The target was L-rhamnose mutarotase from Actinomycetes.

Target sequence: MPRYCFSLQVRPDRMDEYVERHRAVWPEMLAALEETGWRNYSLFLREDGLLIGYVESDDLVAAQAAMAATEVNARWQADMAPYFTQLEGAPDEGNVPLREVFNLDDQITQLTSARSGVPDSLEGNL

Starting minibinder sequence: VVEMNKRMVLRAVEYFVRRGDYEGAAAVFRRNIEFARRLGRRELYEFYRREYEKFLEELLRRQ

The predicted pose of the binder on its target:
Amino acid sequence: MPRYCFSLQVRPDRMDEYVERHRAVWPEMLAALEETGWRNYSLFLREDGLLIGYVESDDLVAAQAAMAATEVNARWQADMAPYFTQLEGAPDEGNVPLREVFNLDDQITQLTSARSGVPDSLEGNL
Amino acid sequence: VVEMNKRMVLRAVEYFVRRGDYEGAAAVFRRNIEFARRLGRRELYEFYRREYEKFLEELLRRQ
């Protein structure tokens, strides 16, 4: 499943409230995230307000589009907006994608496949 | 989803338009116009309203 990582900036003076608001996310919002294909989704917060999101999805563009069409996400975004710095001014502000430079499981799988010499999908025999 | 981002909203609209799902595209606009209105974000509200008007005009041309 493809991996994605991104960053945002939370207002440093509102970080404790931001954390408290995520202690028990609305069940309707949790259901929407699950139904639209967000998997293993975590948010990590640094003491200066840097927020790192990690998520897995088979099609994150589709997942984001589906979420953008939901009423629950619009309500959630309205509730969360006060916790972020002004990220809406320029088109390139806000959600910053981060490049993956290493994944252990991918490299282990590549080693295992190279060692076997035969792709599983090409073997017709038992 | 915890961020508000104009670029992501427009990308979501484009996703639906490219697939011919004009109901989905319209839903994205309506939800985000309402979001901007509830926040009292006048510039954001006007931005989404204008983009939605362009979208509707384009739909009318297609018949």
């Amino acid at each position: 499943m493809p991996r994605y990582c991104f960053s945002l900036q939370v207002r440093p003076d509102r970080m404790d409230e931001y954390v408290e608001r995520h202690r028990a996310v609305w069940p309707e919002m949790l259901a929407a995230l699950e139904e639209t294909g967000w998997r293993n989704y975590s948010l990590f917060l640094r003491e200066d307000g840097l927020l790192i999101g990690y998520v897995e999805s088979d099609d994150l563009v589709a997942a984001q589009a589906a979420m953008a069409a939901t009423e629950v996400n619009a309500r959630w975004q309205a509730d969360m907006a006060p916790y972020f710095t002004q990220l809406e001014g320029a088109p390139d502000e806000g959600n910053v994608p981060l490049r993956e430079v290493f994944n252990l499981d991918d490299q282990i799988t590549q080693l295992t496949s190279a060692r076997s010499g035969v792709p599983d999908s090409l073997e017709g025999n038992l | 989803v915890v961020e508000m981002n104009k670029r992501m909203v427009l990308r979501a609209v484009e996703y639906f338009v490219r697939r011919g799902d004009y109901e989905g595209a319209a839903a994205v606009f309506r939800r985000n116009i309402e979001f901007a209105r509830r926040l009292g974000r006048r510039e954001l509200y006007e931005f989404y309203r204008r983009e939605y008007e362009k979208f509707l005009e384009e739909l009318l041309r297609r018949q």

All structures and binding outcomes here were computed from a model's assessment of the interface, and none was measured.

## Round 1: Positions 1 and 31

The starting binder, which served as the first template, received two mutations: valine 1 to tyrosine and arginine 31 to tryptophan. Its N-terminal Val1 had rested against target Met29 and Leu33, while Arg31, on its second helix, lay along target Ala69, Thr70 and Glu71. Set against the template, the variant was predicted to bind less well. The model could not place it reliably. Either bulky ring may have fitted poorly, but their effects could not be separated.

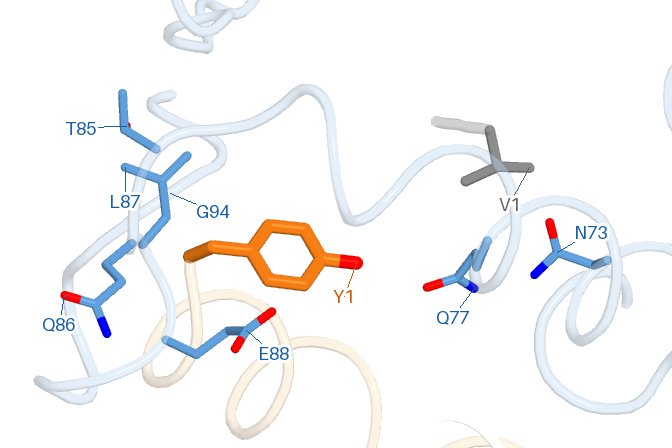
Valine 1 to tyrosine overlaid on the earlier pose, with the old side chain gray, the new one orange, and target residues including Asn73, Gln77 and Leu87 blue. Throughout, dashed lines are the polar contacts of just the one model drawn; the description keeps to bonds found in a majority of the models.

## Round 2: Positions 1 and 31

Binder valine 1 went to serine and arginine 31 to alanine, shrinking the side chains that had met target Met29 and Leu33 and target Ala69 through Glu71, respectively. According to the prediction, this made the binder worse at holding the target. No dependable binding geometry emerged. Lost hydrophobic contact at the terminus was one plausible cause.

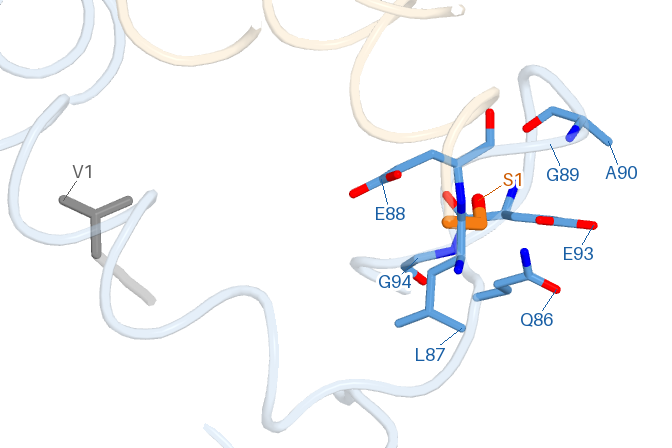
Valine 1 to serine overlaid on the earlier pose, with target Gln86, Leu87 and Glu88.

## Round 3: Position 39

On the binder's second helix, leucine 39, which had touched target Ala81, became tryptophan. Carrying this mutation, the binder formed a far stronger predicted interaction than the template did. Trp39 kept the Ala81 contact and also reached target Leu87, so the broad indole probably covered more nonpolar surface, although later models retained only the Ala81 contact. This variant became the template.

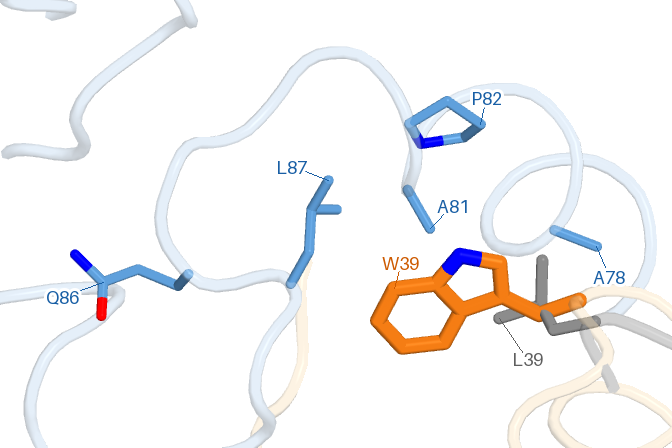
Leucine 39 to tryptophan, with target Ala78, Ala81 and Leu87.

## Round 4: Position 27

Alanine 27, a second-helix binder residue that only grazed target Ala69, was changed to lysine. Introducing it gave much looser predicted binding. Lys27 did pack against Ala69, so the contacts did not explain the loss. One possibility was repulsion from the binder's own Arg31, a helical turn away.

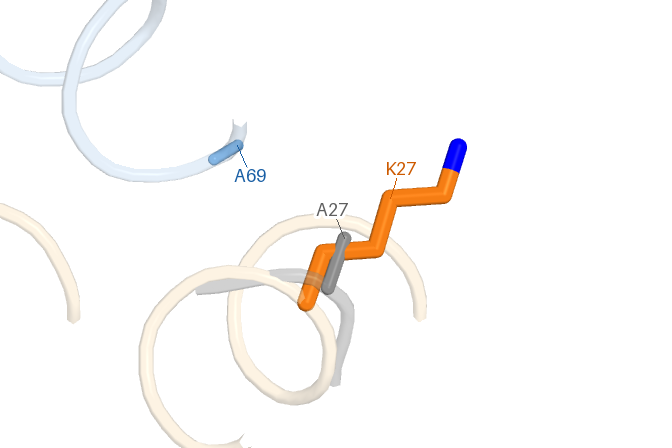
Alanine 27 to lysine beside target Ala69.

## Round 5: Position 4

Methionine 4, in the binder's N-terminal loop, was mutated to lysine. It had lain against target Gln64 and Ala68, with its backbone hydrogen bonded to target Gln77. Benchmarked against the template, the variant ranked far lower for predicted binding, and its position on the target was uncertain. Lysine has a similar reach to methionine, but its charged tip was probably costly to tuck into the interface.

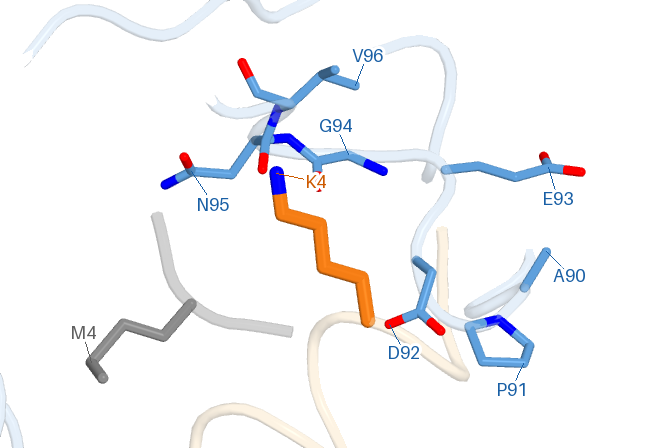
Methionine 4 to lysine overlaid on the earlier pose, with target Asp92, Gly94 and Asn95.

## Round 6: Position 31

Binder arginine 31, which had stretched across target Ala69, Thr70 and Glu71, became asparagine. The computed verdict was a gain. Asn31 hydrogen bonded to the target backbone at Ala69 and Thr70, suggesting that a short amide suited the end of this target helix better than a long, flexible cation. It joined Trp39 in the template.

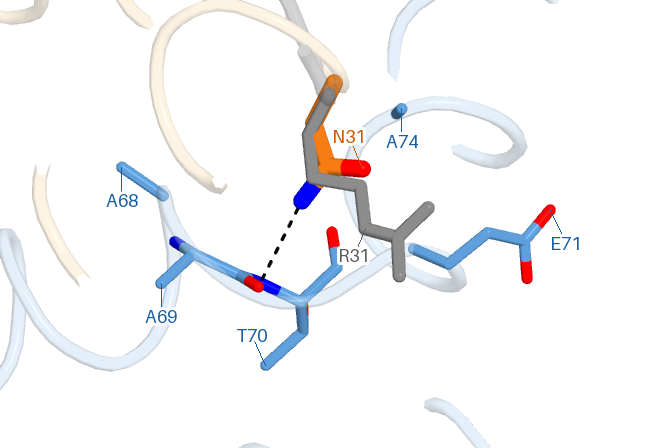
Arginine 31 to asparagine, with target Ala69, Thr70 and Glu71.

## Round 7: Positions 5 and 39

This round paired asparagine 5 to tyrosine with tryptophan 39 to glutamate. The binder's loop residue Asn5 had hydrogen bonded to the backbone of target Gly94, and its Trp39 had covered target Ala81. Compared with the template, modelled binding was far inferior, with no trustworthy placement. Removing the amide and putting a charge on a nonpolar patch could each have contributed.

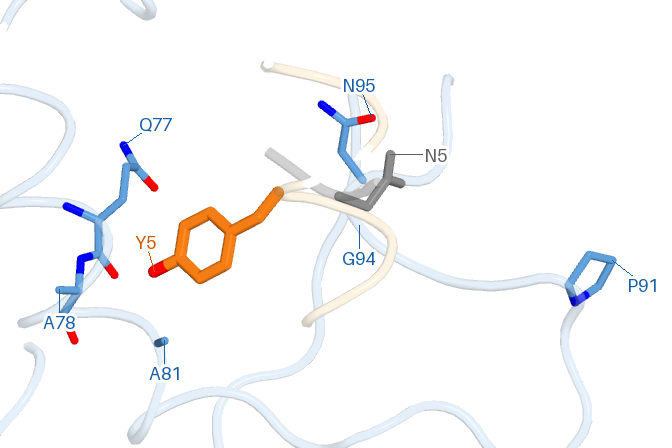
Asparagine 5 to tyrosine, with target Gln77, Gly94 and Asn95.

## Round 8: Positions 31 and 39

Binder asparagine 31 went to alanine and tryptophan 39 to lysine. The former had bonded to the target backbone at Ala69 and Thr70, and the latter had sat on target Ala81. The prediction left the binder much worse at holding the target, and its contacts could not be assigned. Exchanging the indole for a charge was a reasonable suspect, though it was not tested alone.

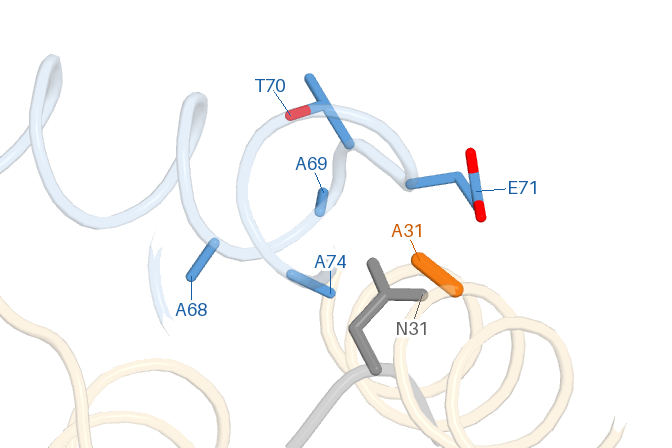
Asparagine 31 to alanine, with target Ala69, Thr70 and Ala74.

## Round 9: Position 1

Valine 1 to serine was the only mutation. In this template, binder Val1 nestled among target Met29, Leu33 and Trp76, and its backbone hydrogen bonded to target Tyr41. With serine there, the computed interaction was far weaker than the template's, and the model found no convincing arrangement. A small hydroxyl side chain probably could not replace valine in such a hydrophobic pocket.

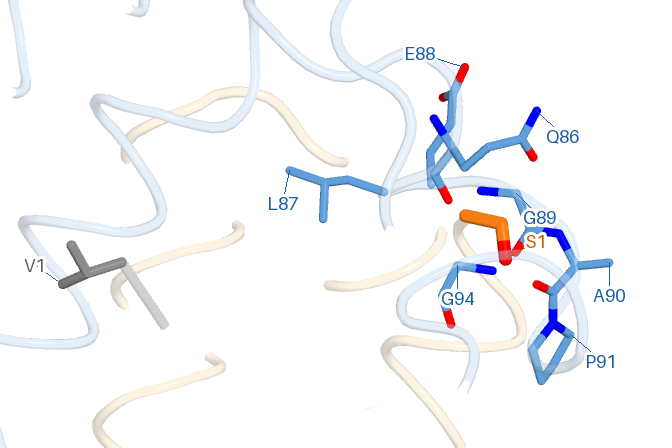
Valine 1 to serine overlaid on the earlier pose, with target Leu87, Glu88 and Pro91.

## Round 10: Positions 1 and 39

Valine 1 to serine was combined with tryptophan 39 to lysine, replacing the binder residues that had met the target's Met29 pocket and Ala81. With both introduced, predicted binding was much looser. The complex was too uncertain to interpret. Serine alone had already caused a large loss, so this said little about lysine.

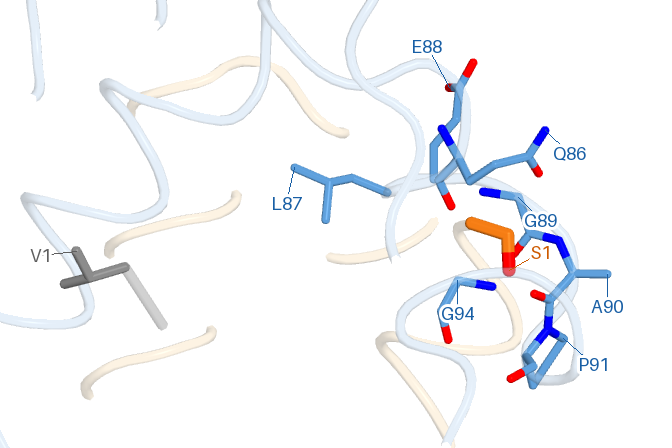
Valine 1 to serine overlaid on the earlier pose, with target Gln86, Leu87 and Gly94.

## Round 11: Positions 27 and 31

Binder alanine 27 became lysine and asparagine 31 became alanine. Ala27 had touched target Ala69, while Asn31 had bonded to the target backbone at Ala69 and Thr70. Against the template, the pair ranked higher for predicted binding, and both were carried forward.

Lys27 packed against target Ala69, and Ala31 just brushed target Ala68, Ala69, Thr70 and Ala74. Binder Asn32 gained a hydrogen bond to the backbone of target Ala68, while binder Arg38 came near the like-charged target Arg75. Since Lys27 had fared badly alongside Arg31, a small, neutral neighbor may have been what it needed, but neither mutation could be credited alone.

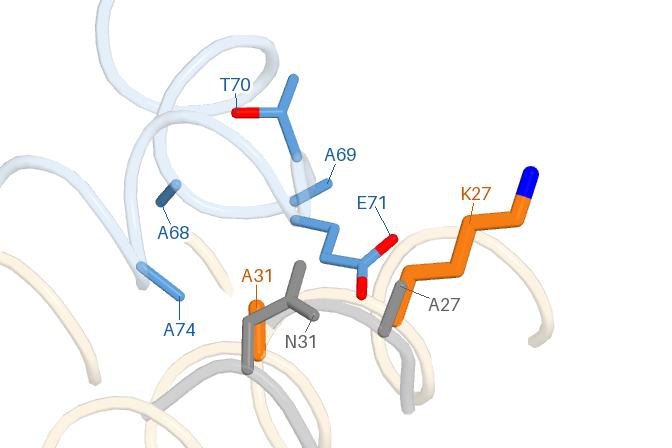
Alanine 27 to lysine and asparagine 31 to alanine, with target Ala68 through Glu71 and Ala74.

## Round 12: Positions 2 and 5

Valine 2 and asparagine 5 in the binder's loop both became proline. Val2 had contacted target Met29, Trp38, Met67 and Asn73, while Asn5 had touched target Asp92 and bonded to the backbone of target Gly94. The predicted verdict was a large loss.

Pro2 lay instead on target Phe6 and Leu8, and Pro5 on target Gly94. The backbone hydrogen bonds from binder Val1 to target Tyr41 and binder Glu3 to target Asn95 disappeared, though Val1 gained one to target Gln77. Proline's restricted backbone likely forced the loop out of its previous fit.

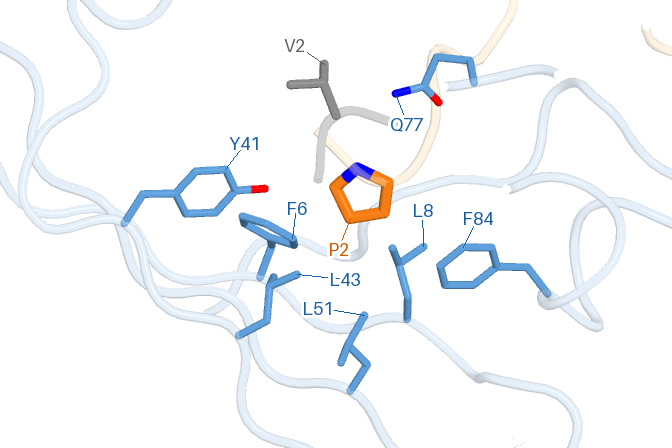
Valine 2 to proline, with target Phe6, Leu8 and Tyr41.

## Round 13: Positions 1 and 8

The binder took valine 1 to isoleucine and, on its first helix, methionine 8 to asparagine. Val1 had occupied the target's Met29, Leu33 and Trp76 pocket, and Met8 had leaned on target Asn95. Set beside the template, the variant showed far poorer modelled binding.

Ile1 kept the pocket and added packing with target His22, Val25 and Tyr41, but Asn8 hardly reached Asn95. Despite new hydrogen bonds along the loop, binder Val2 lost target Met29, and binder Glu3 lost target Leu8 and Phe84. The larger isoleucine may have displaced its neighbors, or the missing methionine may have been responsible.

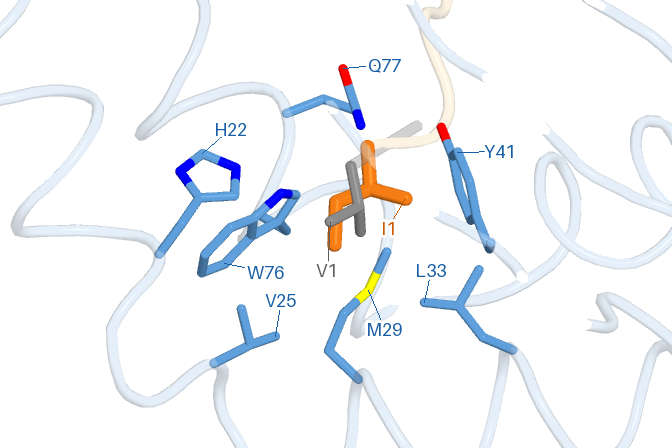
Valine 1 to isoleucine, with target His22, Met29, Leu33 and Trp76.

## Round 14: Position 16

Phenylalanine 16, on the binder's first helix, was changed to isoleucine. Its ring had spanned target Ala65 and Ala69. By the model's estimate, the binder became much worse at holding the target, and no reliable docking emerged. A shorter, branched side chain probably could not cover those alanines as the flat ring had.

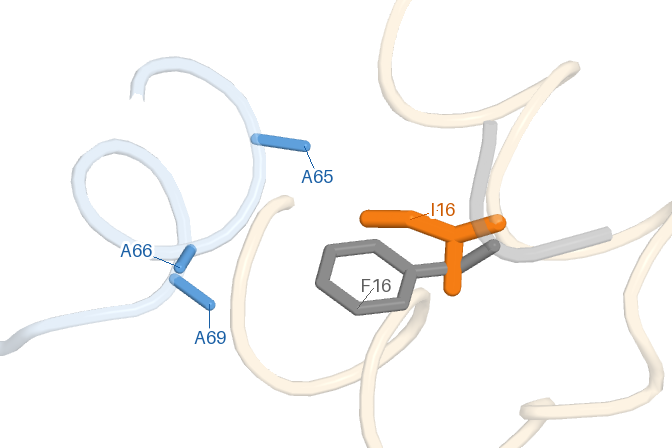
Phenylalanine 16 to isoleucine overlaid on the earlier pose, with target Ala65, Ala66 and Ala69.

## Round 15: Position 1

Valine 1 to serine was tried on the current template, where binder Val1 still met target Met29, Leu33, Trp76 and Tyr41. Carrying serine, the binder made a weaker predicted interaction than the template.

The binder shifted, with Ser1 forming a backbone-to-backbone hydrogen bond to target Ala81. Binder Val2 left target Met29, Trp38 and Met67, and new contacts with target Gln77 and Glu93 apparently did not compensate. This suggested that Val1 helped hold the whole loop in place.

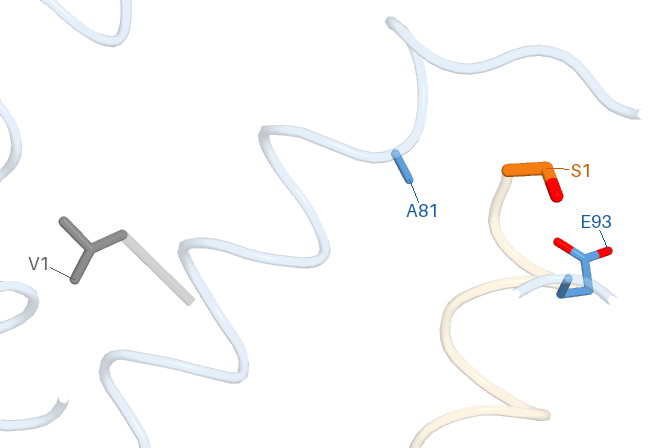
Valine 1 to serine, with the old binder overlaid on the new pose beside target Ala81 and Glu93.

## Round 16: Positions 16 and 27

Binder phenylalanine 16 went to tyrosine and lysine 27 to alanine. Both had touched target Ala69, and Phe16 also covered target Ala65. Introducing the pair loosened computed binding greatly. Tyr16 stayed on Ala65 and hydrogen bonded to its backbone but no longer packed on Ala69, which Ala27 only skimmed. Uncovering Ala69 was a likely cause, to which either mutation could have contributed.

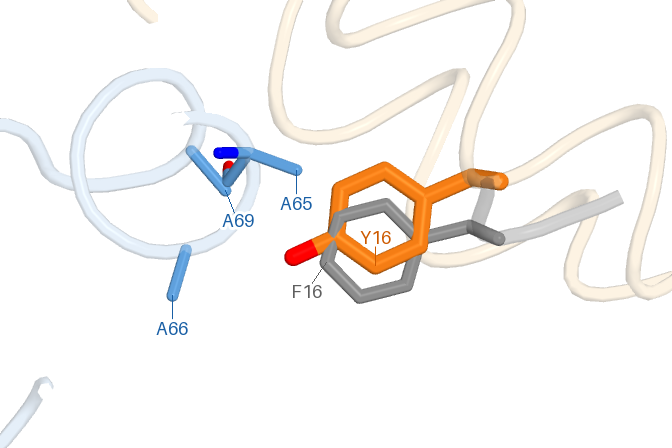
Phenylalanine 16 to tyrosine, with target Ala65, Ala66 and Ala69.

## Round 17: Position 24

Glycine 24, on the binder's second helix and in marginal contact with target Ala69, became valine. Relative to the template, the variant ranked much lower for expected binding. Val24 made no better contact, and binder Lys27 lost its packing on Ala69. The added bulk may have prevented a close approach.

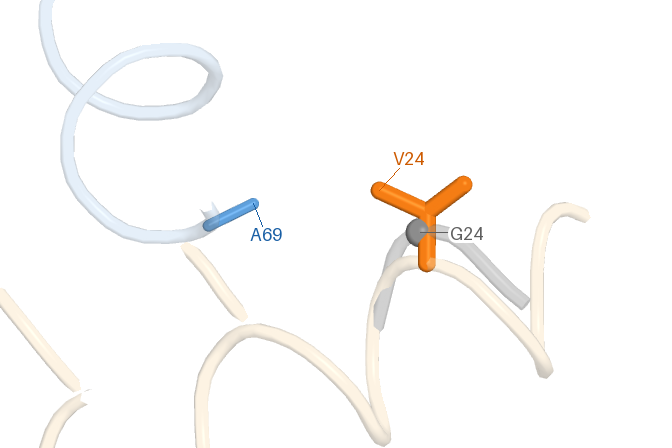
Glycine 24 to valine beside target Ala69.

## Round 18: Position 28

Valine 28, which sat on target Ala68 and Ala69 from the binder's second helix, was mutated to methionine. The computed verdict was a heavy loss. Without a credible model of the complex the cause stayed unclear, although methionine may have been too long for the space.

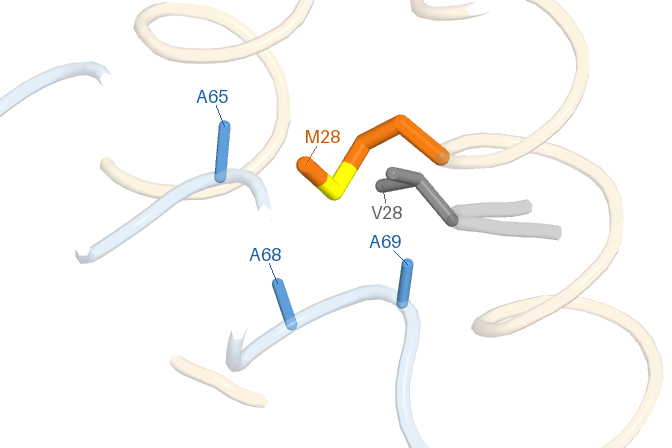
Valine 28 to methionine, with target Ala65, Ala68 and Ala69.

## Round 19: Position 3

Glutamate 3 in the binder's loop became serine. It had contacted target Leu8 and Phe84, with a hydrogen bond from its backbone to target Asn95. Set against the template, predicted binding was about the same, and the mutation was not kept. Ser3 lost Phe84 but retained Leu8 and the hydrogen bond, suggesting that the carboxylate mattered little.

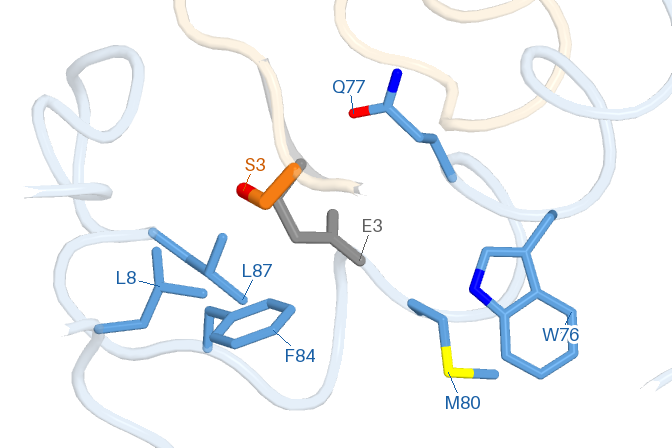
Glutamate 3 to serine, with target Leu8, Met80 and Phe84.

## What the predictions favored

The best design came from round 11 and was predicted to bind far better than the start. Its net mutations were alanine 27 to lysine, arginine 31 to alanine and leucine 39 to tryptophan.

Final sequence: VVEMNKRMVLRAVEYFVRRGDYEGAAKVFRANIEFARRWGRRELYEFYRREYEKFLEELLRRQ

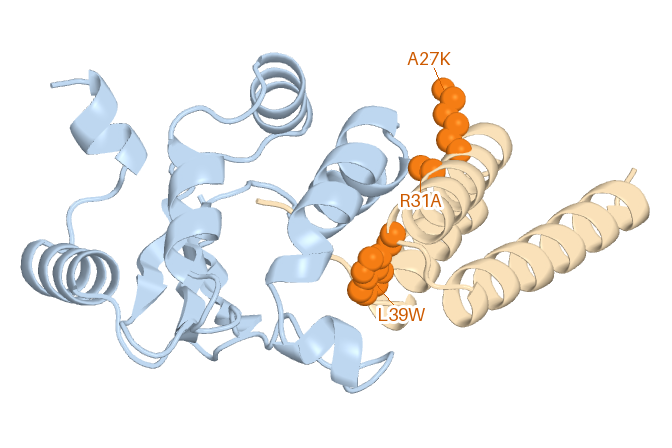
The final complex, with the target pale blue, the binder pale orange and side chains that differ from the start as orange spheres.

The predictions favored a binder with a largely hydrophobic N-terminal loop: Val1 in the target's Met29, Leu33 and Trp76 pocket, Val2 against target Trp38 and Met67, and Met4 on target Gln64 and Ala68. Hydrogen bonds to target Tyr41, Gln77, Gly94 and Asn95 accompanied that packing. Binder position 3 accepted serine, whereas serine at 1, lysine at 4 and the proline pair at 2 and 5 were disfavored.

Over target Ala65, Ala68 and Ala69, the preferred binder surface combined phenylalanine at 16 with compact Gly24 and Val28. Isoleucine at 16 and the larger residues tried at 24 and 28 were all costly. Position 31 did better with asparagine than arginine, and Lys27 was favored together with Ala31 but disfavored beside Arg31. At target Ala81, the predictions preferred the broad aromatic face of binder Trp39, and every variant with a charge there ranked far lower, though each also carried a second mutation.